The starting design is a 66-residue minibinder of three helices, modelled against a DUF6883 domain-containing protein from Klebsiella pneumoniae. Its first helix lies across the target's strands and neighbouring helices, its second touches a loop, and its third rests against a strand and the adjoining loop.

Target sequence: GLHETRCDSSLSKIPAFESPYVKGFISENGTLVNAEYAVIDPKKLATYALDSTHPTGGHKARVFESALGYNPTNADVLAARIQKGVLSAPATILQTNNYGQTMAVDMPILGINGETAVIRTGWMYETDALVPRLTTIYVK

Starting binder: QLQNMTPREMRDHAYDFFMMFEDENNGKASAEAMRKEFEKYLQDFADNPEAIEVYREQFELYMAQQ

Backbone model:
Amino acid sequence: GLHETRCDSSLSKIPAFESPYVKGFISENGTLVNAEYAVIDPKKLATYALDSTHPTGGHKARVFESALGYNPTNADVLAARIQKGVLSAPATILQTNNYGQTMAVDMPILGINGETAVIRTGWMYETDALVPRLTTIYVK
Amino acid sequence: QLQNMTPREMRDHAYDFFMMFEDENNGKASAEAMRKEFEKYLQDFADNPEAIEVYREQFELYMAQQ
């Protein structure tokens, strides 16, 4: 909205490009805003990111299995570990457009096999959304 | 083969492409290099013209930020 709103103690401190959708969904600690409410759909992980037979994502899925032991049968464990990791890992803005804002978060993840690797996670705040949802993952 | 995707799922796949491309190139690839790889990516969706339309829109929005 216009700058006549008085949610800031300083004059002229509420321009449109300081909104979360313009400035970014990065908290003062460098993490995703509302990270504790992040939405991760384990079925999407099992059917895309961890499905080694998927036509466009299969190669990424094979790396998750070979490096960390994740596959569709244990996608819920991976989802839970990403849910925890996103609380403290730094976020980077990728793009902002009329559909929302996309973000990347890199985090170390413990595998089923006891190994650890850094994964990149992709997140979306759709227009009008206040919480991020996971869009994709891959092992870096 | 991906003809059952919703427009939101199509957009997510485009975001996946942009993220991986930037990561693989450390953010330093030229616009021309990205366009070439994007056109190759679109070939995987030749049987889904709605997906191609969504991906092209997302590509143009992405490039407008660069």

Along the first helix, the binder's Arg8, Asp12, Asp16 and Asp23 form salt bridges with the target, while Met19 settles onto the strands. The binder's Phe45 meets target Thr56, and its Glu57, Leu61 and Gln65 line the target from Gln95 to Tyr99. Every structure and every verdict on binding here comes from computation, with nothing measured in a lab. Each mutant is built on the current lead, the best design so far, and compared with it.

The first mutant combines arginine 8 to tyrosine, aspartate 16 to leucine and aspartate 23 to methionine, and it is a far poorer predicted binder. In the starting design, Arg8 pairs with target Glu126, Asp16 with target Lys60, and Asp23 with target Arg120 and Lys140. The aspartates also supply hydrogen bonds. The mutant cannot be placed reliably on the target, so its contacts are unknown. Removing so much complementary charge is a likely cause, though no single substitution can be blamed.

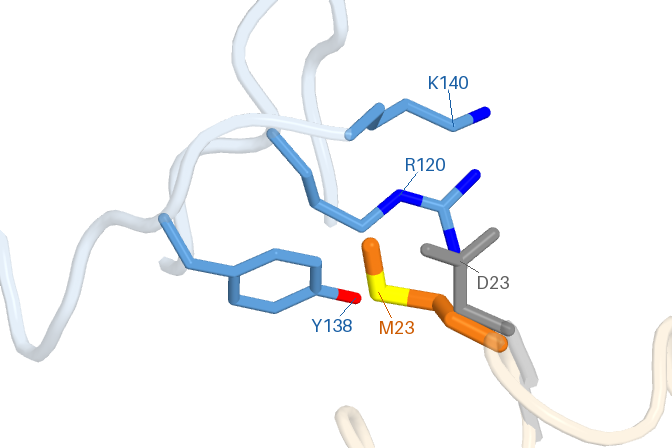
Aspartate 23 to methionine, overlaid on the starting pose near target Arg120, Tyr138 and Lys140, with the old side chain gray, the new one orange and target residues blue. Only one of the repeated predictions is pictured each time, with dashes for its possible hydrogen bonds; the text follows the consensus of the predictions, so the two can differ.

Changing histidine 13 to leucine gives a better predicted binder. Both residues lean from the first helix against target Tyr48, and the binder's Met19 now also reaches target Ala104. Leucine may suit the tyrosine ring because it offers a nonpolar surface with no nitrogen atoms to strip of water. This mutant becomes the current lead.

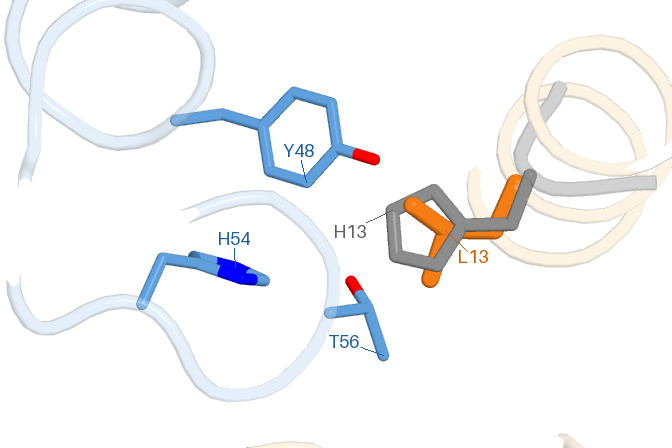
Histidine 13 to leucine, beside target Tyr48, His54 and Thr56.

With arginine 8 to glutamine, predicted affinity is much lower. Glutamine still lies against target Arg133, but the salt bridge to target Glu126 disappears, as does the contact between binder Met19 and target Ala104. Arginine sits close to a like charge here, yet its attraction to the glutamate seems to outweigh that repulsion. Arg8 stays.

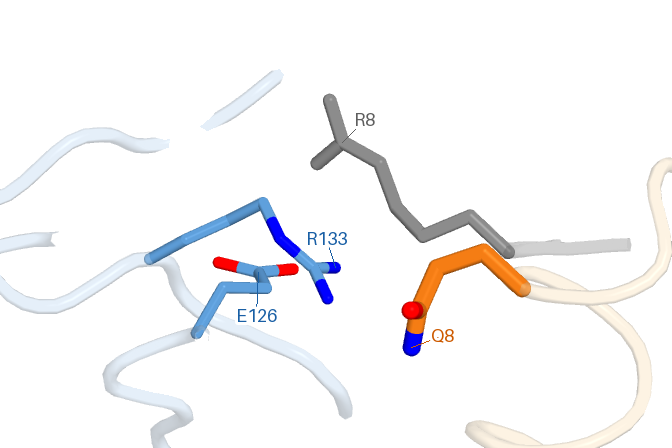
Arginine 8 to glutamine, with target Glu126 and Arg133.

Together, tyrosine 15 to glutamine, methionine 20 to glutamate and aspartate 44 to histidine are predicted to be helpful. Gln15 keeps the tyrosine's contact with target Thr102, gives up target Met124, and adds a hydrogen bond to target Thr135. Where Met20 simply rests against target Lys60 and Tyr138, Glu20 adds a salt bridge to that lysine and a hydrogen bond to target His59. On the second helix, His44 touches target Thr56 just as the aspartate does. The new polar pairings offer a plausible explanation, but the credit belongs to the set, and all three substitutions enter the current lead.

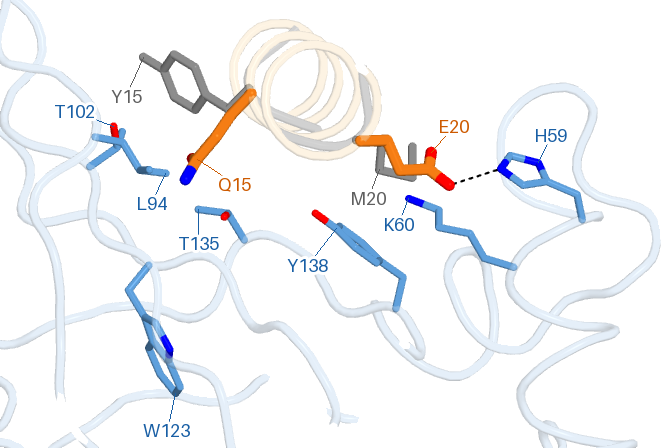
Tyrosine 15 to glutamine and methionine 20 to glutamate, among target residues including His59, Lys60, Thr102 and Thr135.

Trimming leucine 61 to alanine is predicted to be harmless. The leucine, on the third helix, nestles against target Asn97 and Tyr99, whereas alanine only grazes target Gln95 and Asn97. Elsewhere, binder Gln15 gains a hydrogen bond to the backbone of target Trp123, and binder Tyr62 meets target Gln95. These gains may offset the loss, or the leucine may contribute little. With no advantage, the substitution is not kept.

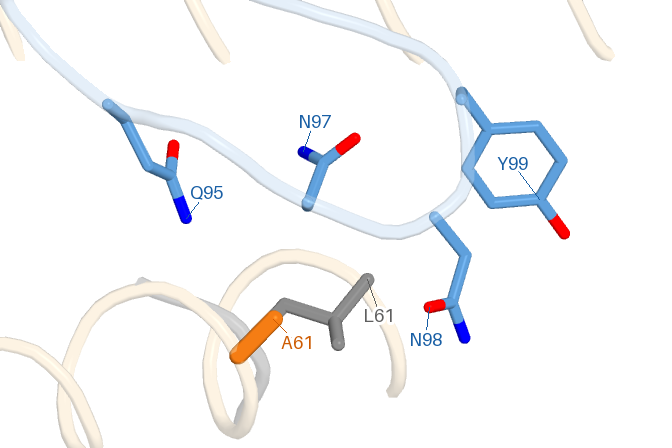
Leucine 61 to alanine, facing target Gln95, Asn97, Asn98 and Tyr99.

For arginine 8 to histidine, the predicted effect is negative. Histidine forms hydrogen bonds with target Glu126 and Arg133, but it is shorter and mostly uncharged, and the salt bridge is gone. Hydrogen bonding appears to be only a partial substitute for the charge pair, and the current lead keeps its arginine.

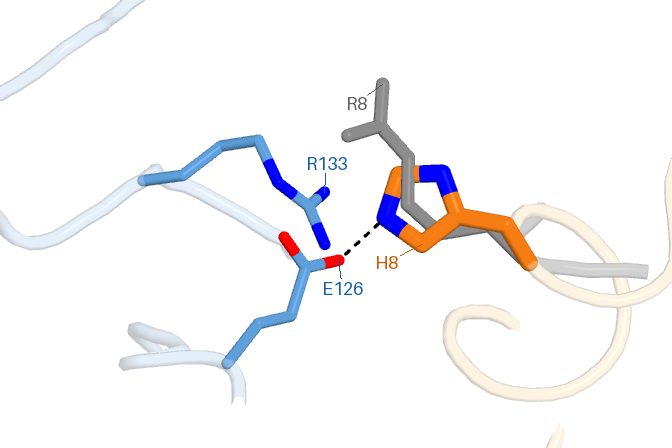
Arginine 8 to histidine, next to target Glu126 and Arg133.

Swapping leucine 2 to methionine leaves predicted affinity about the same. This residue lies in the loop before the first helix, where leucine touches target Pro55 and methionine extends to target His54 as well. Extra contact from a flexible side chain near the end of the chain seems to be worth little, and Leu2 remains.

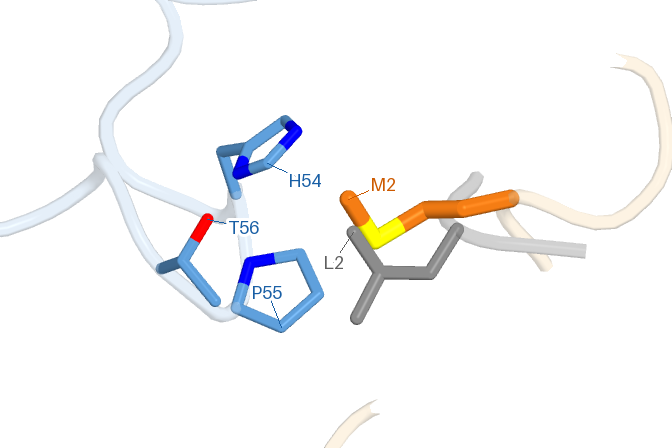
Leucine 2 to methionine, alongside target His54, Pro55 and Thr56.

Glutamate 57 to phenylalanine is predicted to be very harmful. From the third helix, the glutamate both lies against target Tyr99 and forms a hydrogen bond with it. Phenylalanine cannot make that bond and hardly reaches the tyrosine, while binder Met19 loses its packing against target Tyr138. Aromatic rings can stack well, but this spot apparently favors a polar partner for the tyrosine. The mutant is dropped.

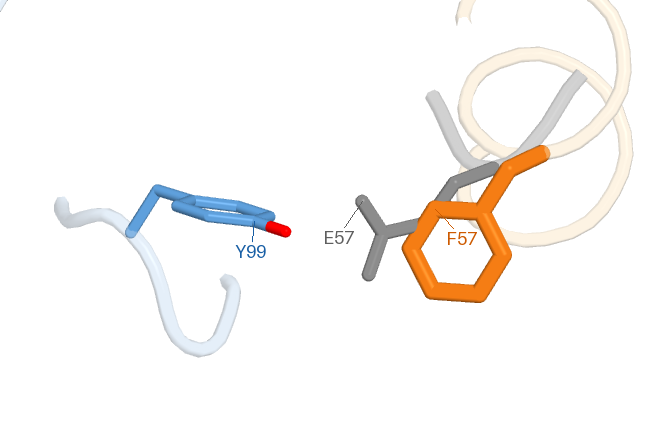
Glutamate 57 to phenylalanine, with target Tyr99.

The predicted effect of arginine 8 to lysine is neutral. Lysine preserves both the salt bridge to target Glu126 and the contact with target Arg133, although a few contacts shift elsewhere. Set beside glutamine and histidine, this suggests that positive charge matters more here than the particular shape of arginine. The current lead is unchanged.

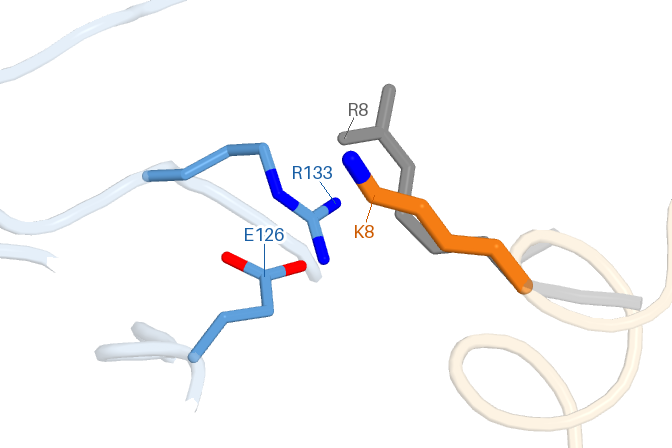
Arginine 8 to lysine, near target Glu126 and Arg133.

A mutant carrying aspartate 23 to tryptophan is a poorer predicted binder. In the current lead, the aspartate makes a salt bridge with target Arg120 and a hydrogen bond with target Tyr138. Tryptophan lies against target Tyr138 and Lys140 but makes neither polar link. Bulk seems a poor trade for a negative charge beside these basic residues, so Asp23 is retained.

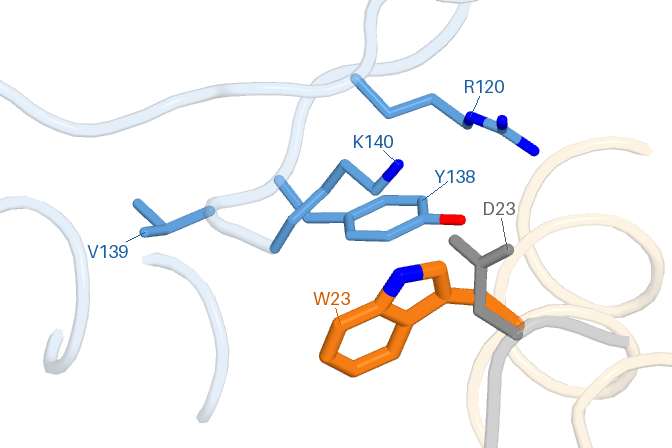
Aspartate 23 to tryptophan, with target Arg120, Tyr138, Val139 and Lys140.

Combining arginine 8 to lysine, glutamine 15 to threonine and methionine 19 to isoleucine makes predicted affinity far lower. No dependable binding arrangement emerges, so there are no new contacts to inspect. Lysine is tolerated alone, which points toward the other substitutions or the combination. Threonine and isoleucine both branch close to the backbone, a shape less favorable in helices, and isoleucine may lack the reach that lets Met19 spread over the target's strands. None of these changes is carried forward.

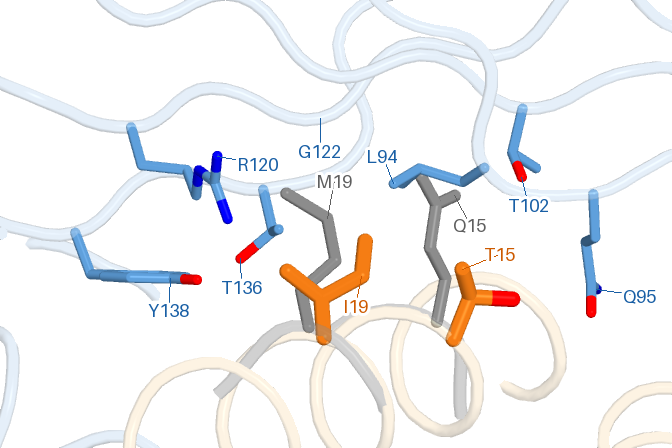
Methionine 19 to isoleucine and glutamine 15 to threonine, overlaid on the current lead's pose near target Leu94, Thr102, Arg120, Gly122, Thr136 and Tyr138.

Glutamine 1 to methionine makes no appreciable difference to predicted binding. At the binder's tip, a hydrogen bond to target Asp51 gives way to nonpolar contact with target Pro55. The exchange looks roughly even, in keeping with the tolerance at neighbouring position 2, and Gln1 stays.

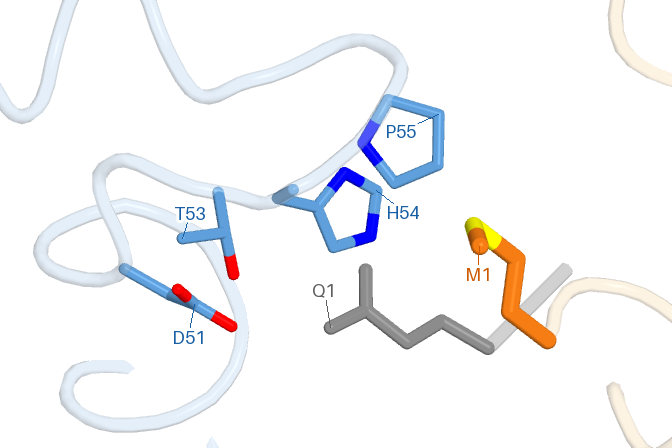
Glutamine 1 to methionine, by target Asp51, Thr53, His54 and Pro55.

When methionine 19 to leucine, glutamate 57 to tyrosine and tyrosine 62 to tryptophan arrive together, the predicted effect is strongly negative. Leu19 holds on to target Leu94, Arg120 and Tyr138, but loses the methionine's contacts with Ala104, Gly122 and Thr136. Tyr57 gives up the hydrogen bond to target Tyr99, and Trp62 only brushes target Gln95, like the residue it replaces. Binder Asp23 also loses its salt bridge to target Arg120. The change at position 57 echoes the phenylalanine mutant and might suffice to explain the drop, so the cost of leucine itself is uncertain. The whole set is discarded.

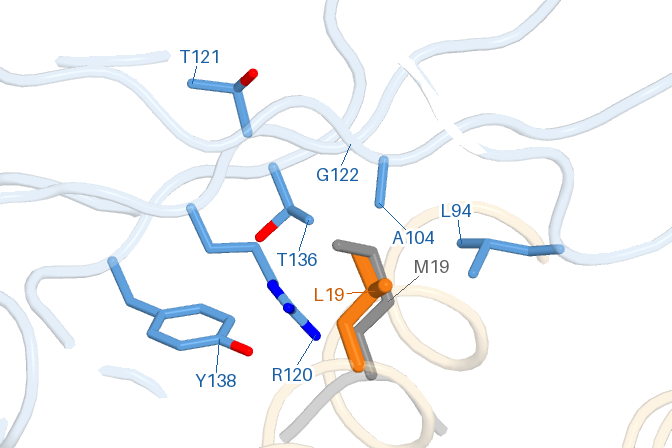
Methionine 19 to leucine, among target residues including Leu94, Ala104, Arg120, Gly122, Thr136 and Tyr138.

Changing glutamine 15 to phenylalanine is predicted to be harmless, though no improvement. The hydrogen bond to target Thr135 is lost, but the ring spreads over target Leu94, Thr102, Gly122 and Thr135. Broader packing seems to compensate for the polar link, suggesting that this position can work either way. The current lead keeps glutamine.

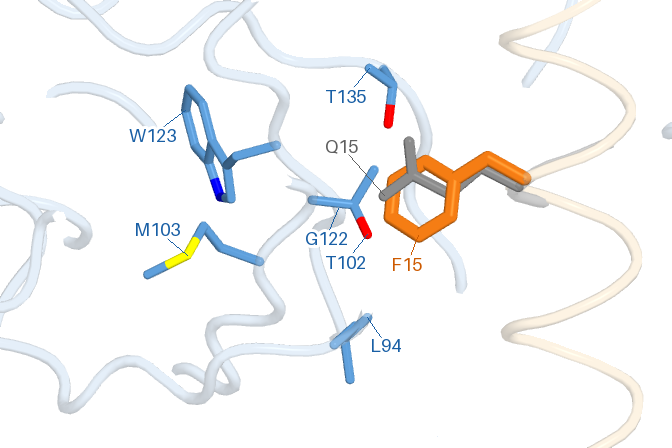
Glutamine 15 to phenylalanine, over target residues including Leu94, Thr102, Gly122 and Thr135.

Arginine 11 to tryptophan yields a much poorer predicted binder. Both side chains reach from the first helix to target Tyr99, so the local contacts do not explain the drop. Further along, binder Gln15 loses its hydrogen bond to target Thr135 and binder Met19 its packing against target Tyr138, hinting that the rigid ring disturbs how the helix sits. Arg11 is kept.

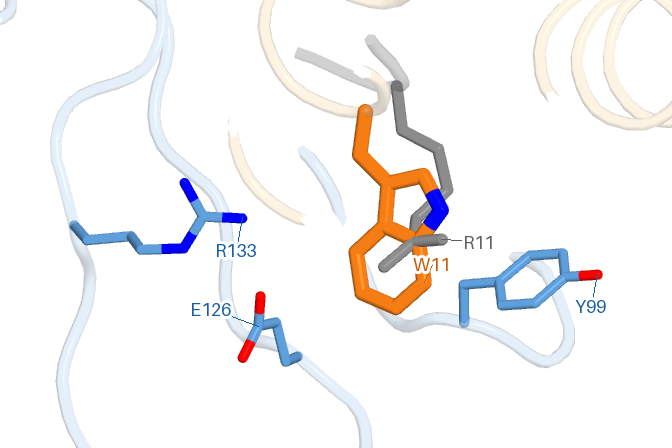
Arginine 11 to tryptophan, with target Tyr99, Glu126 and Arg133.

With tyrosine 55 to leucine, predicted affinity is higher. Neither side chain at this third-helix position makes lasting contact with the target, so any effect is presumably indirect, perhaps through how the binder's helices fit together. Binder Gln15 gains a hydrogen bond to the backbone of target Trp123, and binder Tyr62 meets target Gln95. Those same gains appear in neutral mutants, however, and cannot alone account for the result. This mutant becomes the current lead.

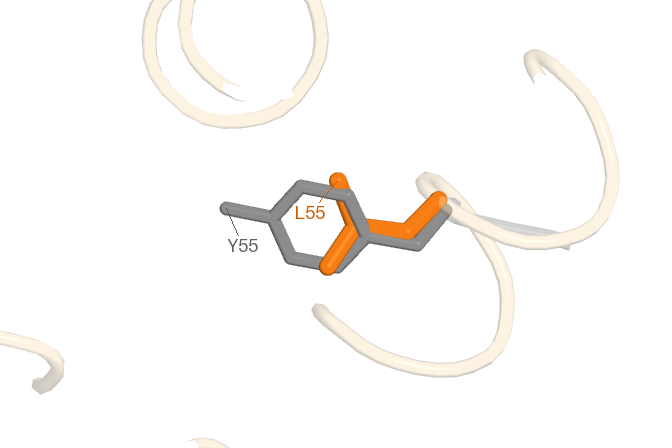
Tyrosine 55 to leucine, with no target residue near enough to show.

That design is the best overall, a far better predicted binder than the start, with a confidently modelled interface. It carries histidine 13 to leucine, tyrosine 15 to glutamine, methionine 20 to glutamate, aspartate 44 to histidine and tyrosine 55 to leucine.

Final binder: QLQNMTPREMRDLAQDFFMEFEDENNGKASAEAMRKEFEKYLQHFADNPEAIEVLREQFELYMAQQ

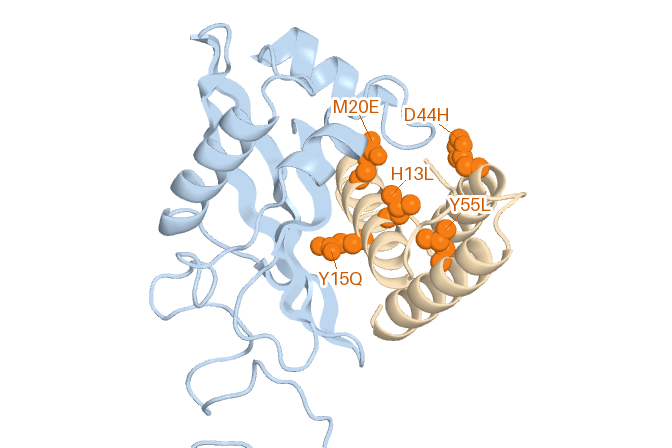
The whole final complex, with the target pale blue, the binder pale orange and side chains that differ from the start as orange spheres.

For this target, the predictions favor a first helix that answers basic residues with acidic ones: binder Asp12 against target Lys44 and Arg133, Asp16 and Glu20 against target Lys60, and Asp23 against target Arg120. Among these charges sit nonpolar contacts, with Leu13 on target Tyr48 and Met19 stretched across the strands, although Met19 is never changed on its own. Binder position 8 does best with arginine or lysine, probably for their charge, even though the salt bridge to target Glu126 is absent from the final model. Around target Tyr99, the favored binder residues are Arg11 and the hydrogen-bonding Glu57.

There is more freedom at binder positions 1, 2 and 61, and position 15 accepts either glutamine or phenylalanine. Away from the interface, leucine is preferred to tyrosine at position 55. The predictions argue against neutralizing position 8, placing aromatic rings at positions 11, 23 or 57, and, more tentatively, putting side chains that branch near the backbone at positions 15 and 19 together.